The target is a HEPN AbiU2-like domain-containing protein from Flavobacteriaceae.

Target sequence: MYTSKDILFHIKHYENELTESYQLLGFLESGAVKGNTSVAQSSIEEVIKHIKFICFFTSCFLDIASSLRGLVDCDTHWERKFYLKNGFVVIYESVKTFGKHQKEIHSLIKSDFPQLEHRYKVITQNLRKLKKEHKYDKIIATFRNKAGAHYDENFEAYFENLKLIDKPISVKTLSDFANFLMSLIVFWSDLIDIFNNKTEKDMRAAKEKISGNDVTVITADLTNSESNENC

Starting nanobody, numbered sequentially along the chain: DVQLQESGGGSVQAGGSLTLSCTASGLSVRRYPLGWYRQAPGKERELIATIYDKGDTYYKDSVQGRFIITRDNTGDNTKSTVTLQMNRLKPEDTAVYYCNTVRITSRSRTWGQGTRVTVSS

Co-folded model of the target and the binder:
Amino acid sequence: MYTSKDILFHIKHYENELTESYQLLGFLESGAVKGNTSVAQSSIEEVIKHIKFICFFTSCFLDIASSLRGLVDCDTHWERKFYLKNGFVVIYESVKTFGKHQKEIHSLIKSDFPQLEHRYKVITQNLRKLKKEHKYDKIIATFRNKAGAHYDENFEAYFENLKLIDKPISVKTLSDFANFLMSLIVFWSDLIDIFNNKTEKDMRAAKEKISGNDVTVITADLTNSESNENC
Amino acid sequence: DVQLQESGGGSVQAGGSLTLSCTASGLSVRRYPLGWYRQAPGKERELIATIYDKGDTYYKDSVQGRFIITRDNTGDNTKSTVTLQMNRLKPEDTAVYYCNTVRITSRSRTWGQGTRVTVSS
């Protein structure tokens, strides 16, 4: 059982996580870590791909969590349909994106983060089980493929597509996929921590070799989320 | 697949204090939000305190200001210890207390045995 307030705290927390991941992405894409480090350019470029994934999947979690909060708080049948529709579109897009990149992600993990390979395989197994339990191919993919999110004057087709997902069990479906998205966030958070620790060590070694003339710290902004205090 | 072991329950007079402890073990458990739930007789299990991996916390209104959740993530990423300091206890705090990861809950979730807290007036 969960309350609107319980979901709200998840939303607030993962908004901050997304902000930090996006700030790290901008920092790495700026080229600020290039130059006198032993960290290869190709390794930085590969981590950038992972940070793009955590940003995307965190935003997906936030969207589903927002839909679930709306379902708890709404008073009308149409609001229920609206939140279910938006939540199911997010399930479809997140699973499609993960599936599209699954082999590439596995290859990158084997290459640079082999200690995470077992966890990645468990995640893929859990997704397969989840798709079977909720009949992803028959219900969720069919809903999206019949343009369930598209508007036109053919209201009858739109309304028939809504019936695929406007069921009592659909809240459980959204909750289960939200928990799957949280597991992706957890996975990539660990990957990023491994990279940050590795990068910090290489930067420290490079400074010692240069004889310590400059102690400019380039990572201070990554530990500060002041940009979210106005929300 | 998270293993949970709660401890520290007991009987106390109203106004007293207790400290609960939980060892959570599992893959990357230190990255999940962890929390304390309680179940009073005849009531549903409720989330009362949450702590995230970076230390941000949230409390249900009924325990805000009296309970303090803390977390120790030192060591490897497969183990985490979560503590609930319960102060100014009231008879309505009588319940079985459980720890777990704080996710959007599904029915199939695994729970520990819990630890019983009894507060006498």
């Amino acid at each position: 059982m969960y309350t609107s307030k319980d979901i709200l705290f998840h939303i607030k927390h993962y908004e901050n996580e997304l902000t930090e991941s996006y700030q790290l992405l901008g920092f790495l894409e700026s080229g600020a870590v290039k130059g006198n480090t032993s960290v290869a350019q190709s390794s930085i470029e590969e981590v950038i791909k992972h940070i793009k994934f955590i940003c995307f999947f965190t935003s997906c979690f936030l969207d589903i969590a927002s839909s679930l909060r709306g379902l708890v708080d709404c008073d009308t049948h149409w609001e229920r349909k609206f939140y279910l529709k938006n939540g199911f579109v997010v399930i479809y897009e997140s699973v499609k994106t993960f599936g599209k990149h699954q082999k590439e992600i596995h290859s990158l993990i084997k290459s640079d983060f082999p200690q995470l390979e077992h966890r990645y395989k468990v995640i893929t197994q859990n997704l397969r089980k989840l798709k079977k339990e909720h009949k992803y191919d028959k219900i969720i993919a069919t809903f999206r493929n019949k343009a369930g999110a598209h508007y036109d004057e053919n209201f009858e087709a739109y309304f028939e597509n809504l019936k695929l997902i406007d069921k009592p069990i659909s809240v459980k479906t959204l909750s289960d996929f939200a928990n799957f998205l949280m597991s992706l966030i957890v996975f990539w958070s660990d990957l990023i921590d491994i990279f940050n620790n590795k990068t910090e060590k290489d930067m420290r070694a490079a400074k010692e070799k240069i004889s310590g003339n400059d102690v400019t710290v380039i990572t201070a902004d990554l530990t500060n989320s002041e940009s979210n205090e106005n929300c | 697949d998270v293993q949970l072991q709660e401890s520290g329950g007991g009987s106390v007079q109203a106004g007293g204090s207790l400290t609960l402890s939980c060892t959570a073990s599992g893959l990357s458990v230190r990255r999940y939000p962890l929390g304390w739930y309680r179940q009073a007789p005849g009531k549903e299990r409720e989330l009362i305190a949450t702590i995230y991996d970076k230390g941000d916390t949230y409390y249900k209104d009924s325990v805000q200001g009296r309970f303090i959740i803390t977390r120790d993530n030192t060591g490897d990423n497969t183990k985490s210890t979560v503590t609930l300091q319960m102060n100014r206890l009231k008879p309505e705090d009588t319940a079985v207390y459980y720890c777990n990861t704080v996710r959007i809950t599904s029915r199939s979730r695994t729970w520990g045995q819990g630890t019983r807290v009894t507060v006498s007036s």

All structures and effects on binding described here are a model's predictions, and none has been measured.

## Step 1: R31T+D53Y+Y58T

The binder's R31, in CDR1, lies against target V186 and S189 and forms salt bridges with D190 and D193. In CDR2, D53 sits near the like-charged target E17, while Y58 hydrogen-bonds to D6 and rests on F9. Predicted affinity is far lower with these substitutions. T31 only grazes V186, Y53 finds no stable partner, and T58 keeps F9 alone. The lost polar contacts probably outweigh any relief from charge repulsion.

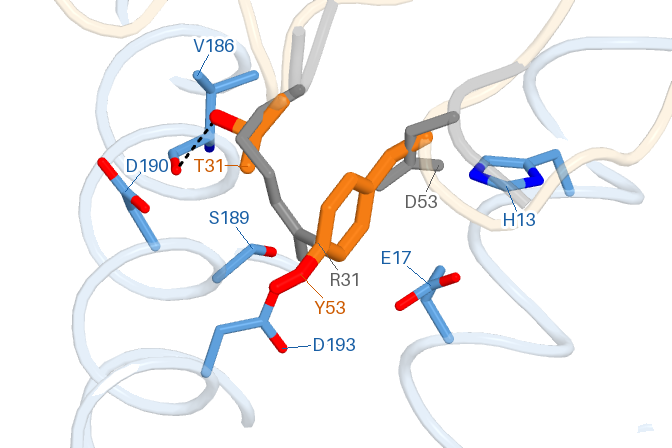
R31T and D53Y near target E17, V186, D190 and D193, with old side chains gray, new ones orange and target residues blue. Each close-up shows one of several predicted models, with close polar atoms joined by dashes; the description keeps to bonds found in a majority of the models.

## Step 2: S106D

S106, in CDR3, makes only glancing contact with target K172. The variant outperforms the starting design in silico and is carried forward. D106 merely brushes target M1, and binder R31 now also packs against D193. These small changes do not clearly explain the gain.

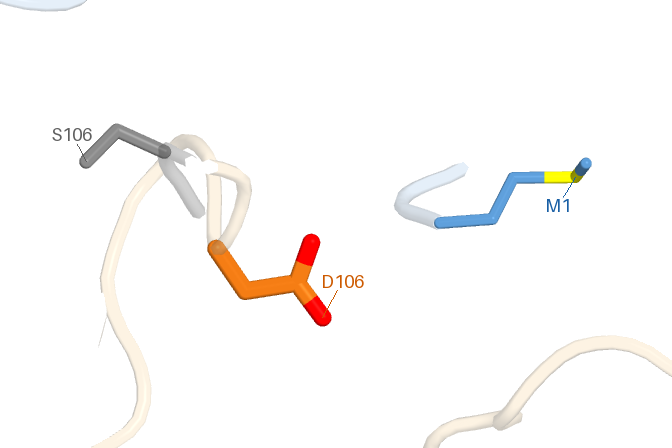
S106D beside target M1, with the earlier binder superposed on the new pose.

## Step 3: D53P+Y58N+R103G

Binder D53 is near target E17, Y58 rests on F9, and R103 in CDR3 leans on N179. Predicted affinity is essentially unchanged, so the substitutions are not kept. P53 meets target H13, N58 contacts K5, D6 and F9, and the G103 backbone hydrogen-bonds to Y2 and H10. Binder D56 loses its bond to H13, so gains and losses may cancel.

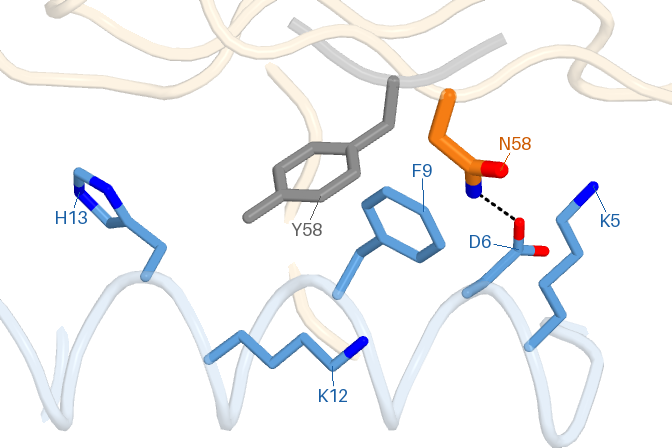
Y58N among target K5, D6 and F9.

## Step 4: R31N+I104F+T105G

Binder R31 pairs with target D190 and D193. In CDR3, I104 touches target F61 and S175 and binds N179 through its backbone, while T105 lies against Y2 and S175. This combination outperforms the best design so far in silico and replaces it.

F104 keeps the backbone bond and fills a largely hydrophobic pocket lined by target Y2, I7, H10, F61, L68, S175 and A178. N31 trades the salt bridges for a hydrogen bond to D193, G105 scarcely touches the target, and framework N77 gains bonds to target R119 and D190. Fuller packing by the ring is a plausible cause, though no substitution is tested alone.

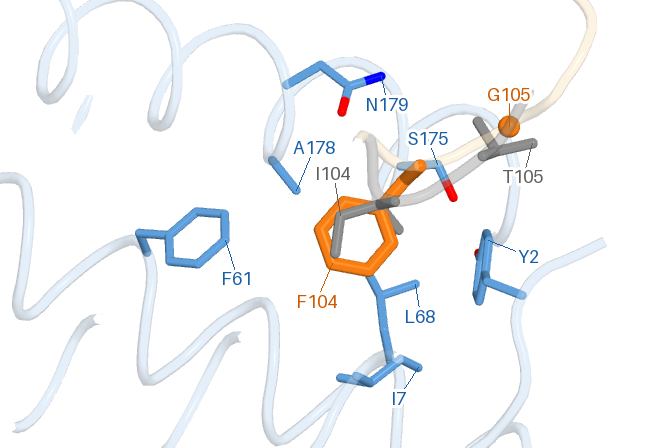
I104F and T105G with target Y2, I7, F61, L68 and N179.

## Step 5: S28G

S28, in CDR1, skims target R119, V186 and D190. The substitution leaves predicted affinity about level and is set aside. G28 still skims R119 and V186, suggesting that the serine contributes little in this design.

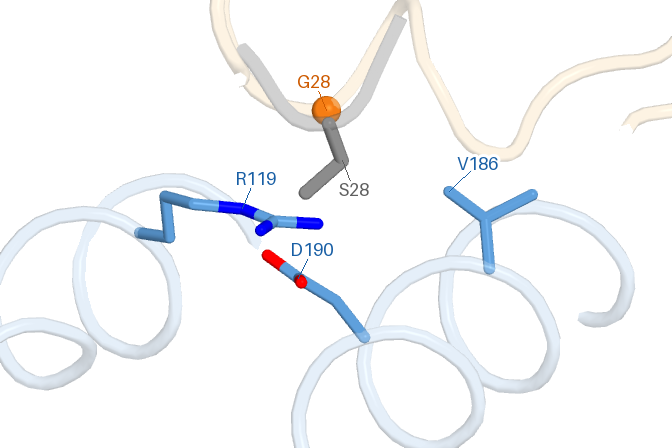
S28G near target R119, V186 and D190.

## Step 6: Y32L+F104I+D106S

Binder Y32, in CDR1, covers target M182 and V186, F104 occupies the pocket, and D106 has no consistent partner. The variant underperforms badly in silico. L32 hardly reaches V186, I104 stays in the pocket but loses A178, and S106 remains unengaged. Removing two rings probably weakens packing, but undoing S106D could also contribute.

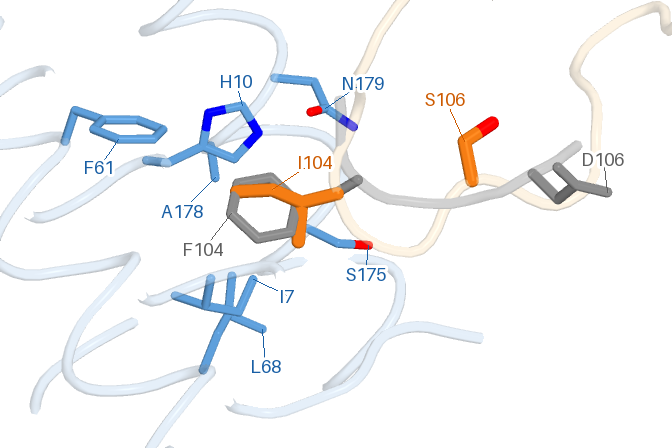
F104I and D106S, shown with target I7, H10, F61, L68 and A178.

## Step 7: N31Q+Y58W+R103M

Binder N31 lies on target V186, S189 and D190 and hydrogen-bonds to D193. Y58 rests on F9, and R103 on N179 and M182. Predicted affinity is lower. All three replacements preserve these contacts, and W58 adds D6. Elsewhere, hydrogen bonds from binder N77 to target R119 and from binder V102 to target H10 disappear, but the cause of the decline is unclear.

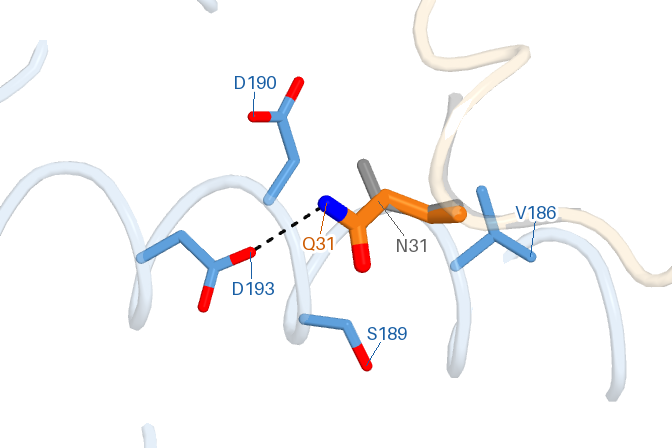
N31Q beside target V186, S189, D190 and D193.

## Step 8: Y32R

The binder's Y32 ring spans target M182 and V186. With arginine there, the design underperforms in silico. R32 retains V186 but loses M182, and several hydrogen bonds elsewhere vanish. This single substitution suggests that the nonpolar patch suits a ring better than a flexible, charged chain.

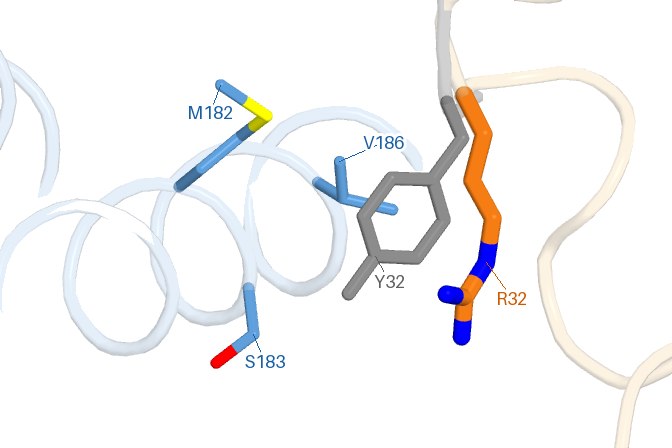
Y32R facing target M182, S183 and V186.

## Step 9: L27F+N31R+Y32F

In CDR1, L27 touches target R119, N31 bonds to D193, and Y32 covers M182 and V186. Together the substitutions lower predicted affinity. F27 keeps R119, R31 restores the salt bridges to D190 and D193, and F32 adds S183. These contacts offer no obvious explanation, but they show that extra salt bridges do not guarantee a better prediction.

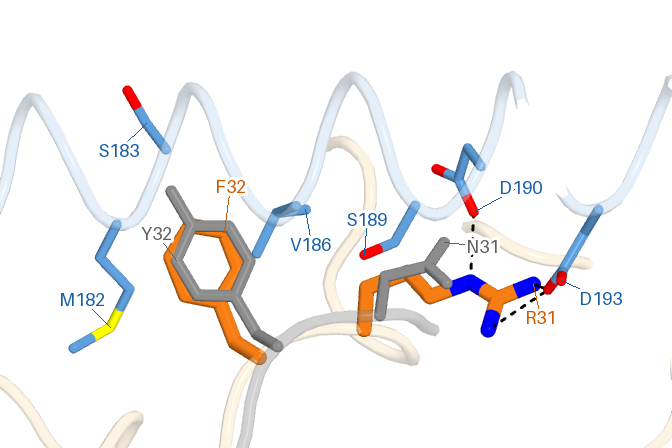
N31R and Y32F along target M182, V186, D190 and D193.

## Step 10: N31Q+D56H+F104L

Binder N31 bonds to target D193, D56 in CDR2 bonds to H13, and F104 fills the pocket. Predicted affinity is much lower, and the binder shifts on the target. Q31 now touches only S183, H56 meets H13 without a hydrogen bond, and L104 loses I7 and A178. A smaller pocket residue and fewer polar bonds may together loosen the original placement.

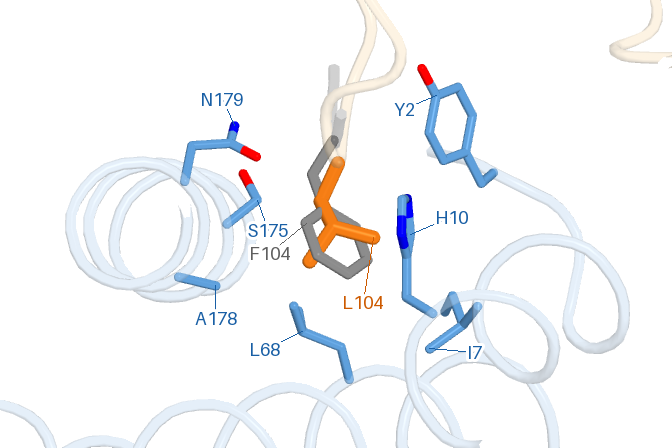
F104L among target Y2, I7, H10, L68 and A178.

## Step 11: D56N

Binder D56 hydrogen-bonds to target H13. The variant performs about equally in silico and is not adopted. N56 makes the same bond, so the negative charge appears dispensable.

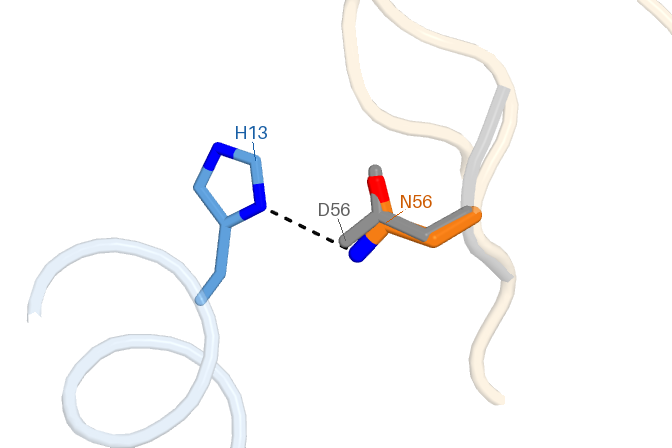
D56N next to target H13.

## Step 12: Y52L+R103Q+F104T

Y52, in CDR2, hydrogen-bonds to target H10 and packs against H10, H13 and Y14. Binder R103 lies on N179 and M182, and F104 sits in the pocket. The design falls far behind in silico and adopts a different pose. L52 moves to target M182, S183 and V186, Q103 to H13, and T104 to E17, S189 and I192. The two lost rings probably help fix the binder's orientation, and a small polar threonine is a poor match for the pocket.

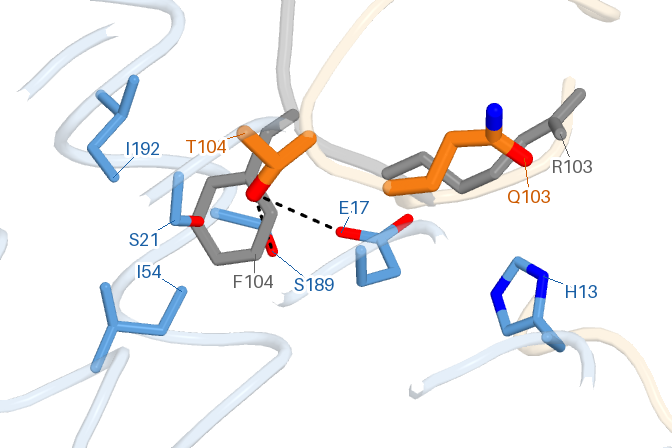
F104T and R103Q near target H13, E17, S189 and I192, with the earlier binder superposed on the new pose.

## Step 13: Y32F+P33V+Y58W

Binder Y32 covers target M182 and V186, neighboring P33 touches H10 and M182, and Y58 rests on F9. Predicted affinity drops steeply. F32 keeps only V186, V33 makes faint contact with Y14 and M182, and W58 adds D6. Binder V102 also loses its hold on target H10. Proline's rigidity may help seat CDR1, though its effect is not isolated.

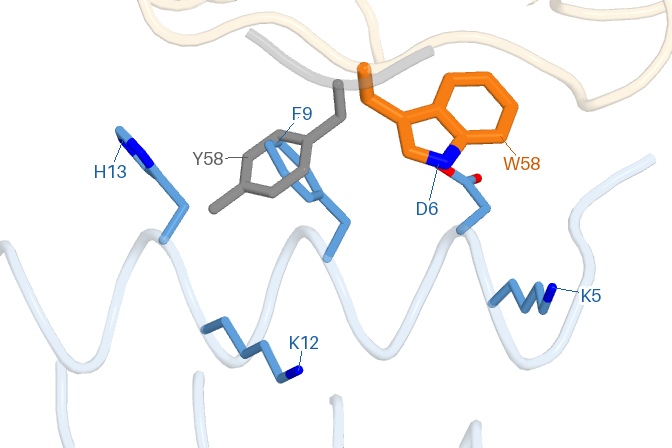
Y58W near target D6, F9 and H13.

## Step 14: N31D

Binder N31 sits against target V186, S189 and D190 and bonds to D193. Aspartate underperforms asparagine in silico. D31 leaves this patch, touching S183 and forming a salt bridge with R119, while binder K54 loses its bridge to target E17. Since the two side chains are similar in size, repulsion from D190 and D193 is the likely cause.

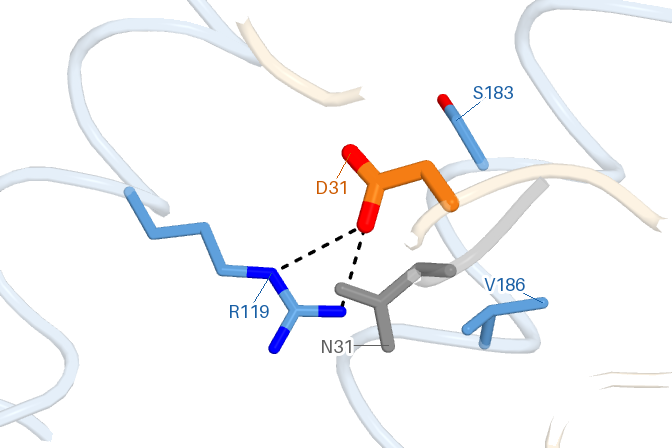
N31D with target R119, S183 and V186, the earlier binder superposed on the new pose.

## Step 15: S28R+D56G+Y58W

Binder S28 skims target R119, V186 and D190, D56 bonds to H13, and Y58 rests on F9. The result is far lower predicted affinity. R28 only brushes target N126, G56 loses H13, and W58 keeps F9. Binder N31 also slips off V186 and D190, so both CDR1 and CDR2 seem to lose grip.

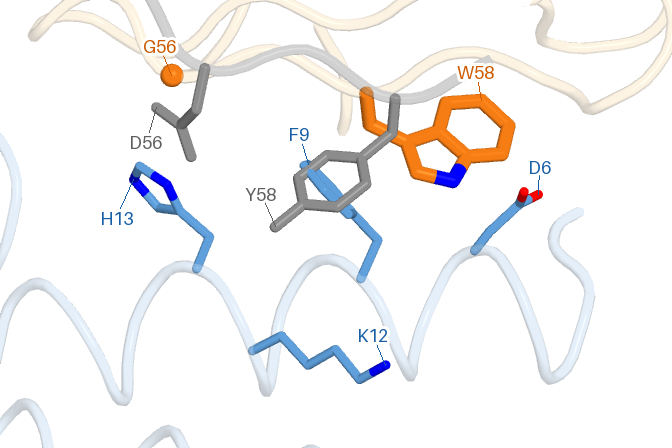
Y58W and D56G beside target D6, F9 and H13.

## Step 16: N31Y+Y58N+R103G

Binder N31 contacts target V186, S189, D190 and D193, Y58 rests on F9, and R103 lies on N179 and M182. Predicted affinity is higher, and this becomes the best design so far.

Y31 keeps the hydrogen bond to D193 and now packs against it as well. N58 retains F9, and the G103 backbone bonds to target Y2. Binder S28 and Y32 gain bonds to target D190 and R119, respectively. Tyrosine plausibly suits this mixed surface by offering both a broad ring and a hydroxyl. Y58N and R103G gave no net gain in step 3, which hints at a role for Y31, but that variant also differed elsewhere.

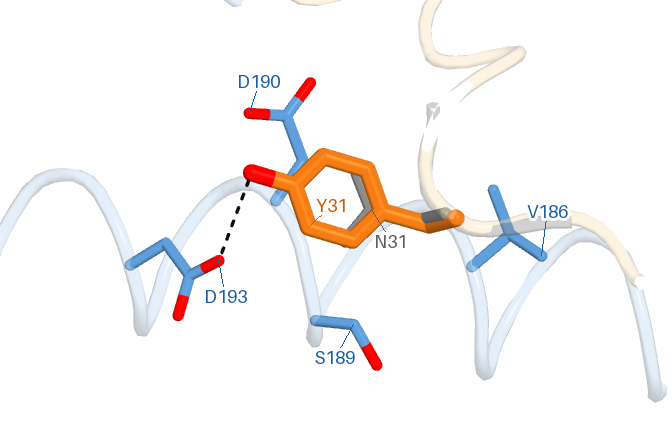
N31Y against target V186, S189, D190 and D193.

## Step 17: L27R

Binder L27 packs against target H118 and R119. Predicted affinity holds roughly steady, and leucine is retained. R27 touches L116 and R119 and forms a salt bridge with D190, a benefit perhaps offset by losing H118 and placing a positive charge near R119.

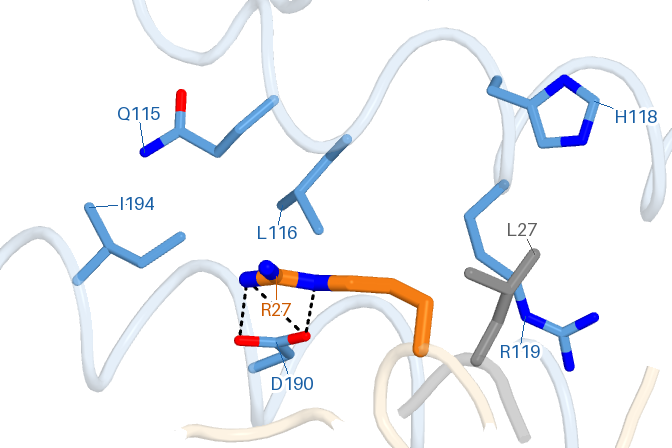
L27R near target L116, H118, R119 and D190.

## What the predictions favor

The best design overall comes from step 16. It carries R31Y+Y58N+R103G+I104F+T105G+S106D and far outperforms the starting nanobody in silico, with a confidently predicted interface.

Final sequence: DVQLQESGGGSVQAGGSLTLSCTASGLSVRYYPLGWYRQAPGKERELIATIYDKGDTNYKDSVQGRFIITRDNTGDNTKSTVTLQMNRLKPEDTAVYYCNTVGFGDRSRTWGQGTRVTVSS

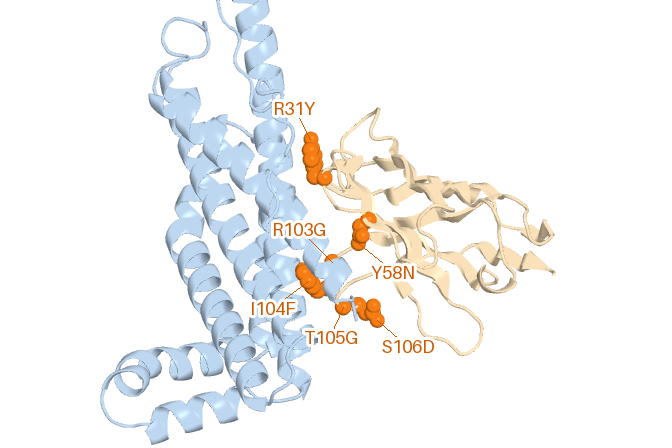
The final complex, with the target pale blue, the binder pale orange and side chains that differ from the start as orange spheres.

The predictions favor phenylalanine at binder position 104, filling the pocket around target I7, H10, F61 and L68 while its backbone bonds to N179. Every later variant with a smaller residue there fares much worse, although each carries other substitutions. Glycines flank this ring in the best design, and aspartate is preferred to serine at 106 for reasons that remain unclear.

In CDR1, the model favors Y32 and P33 over the nonpolar surface around target M182 and V186, and an uncharged hydrogen-bond donor such as tyrosine at 31, facing D190 and D193. In CDR2, the best design keeps Y52 against target H10 and H13, K54 paired with E17 and E20, and a hydrogen-bonding residue at 56 for H13, where aspartate and asparagine serve equally.

The clearest things to avoid are a negative charge at 31 and arginine at 32, each of which lowers predicted affinity on its own. Tryptophan at 58 appears only in underperforming combinations, and additional salt bridges from CDR1 bring no evident predicted gain.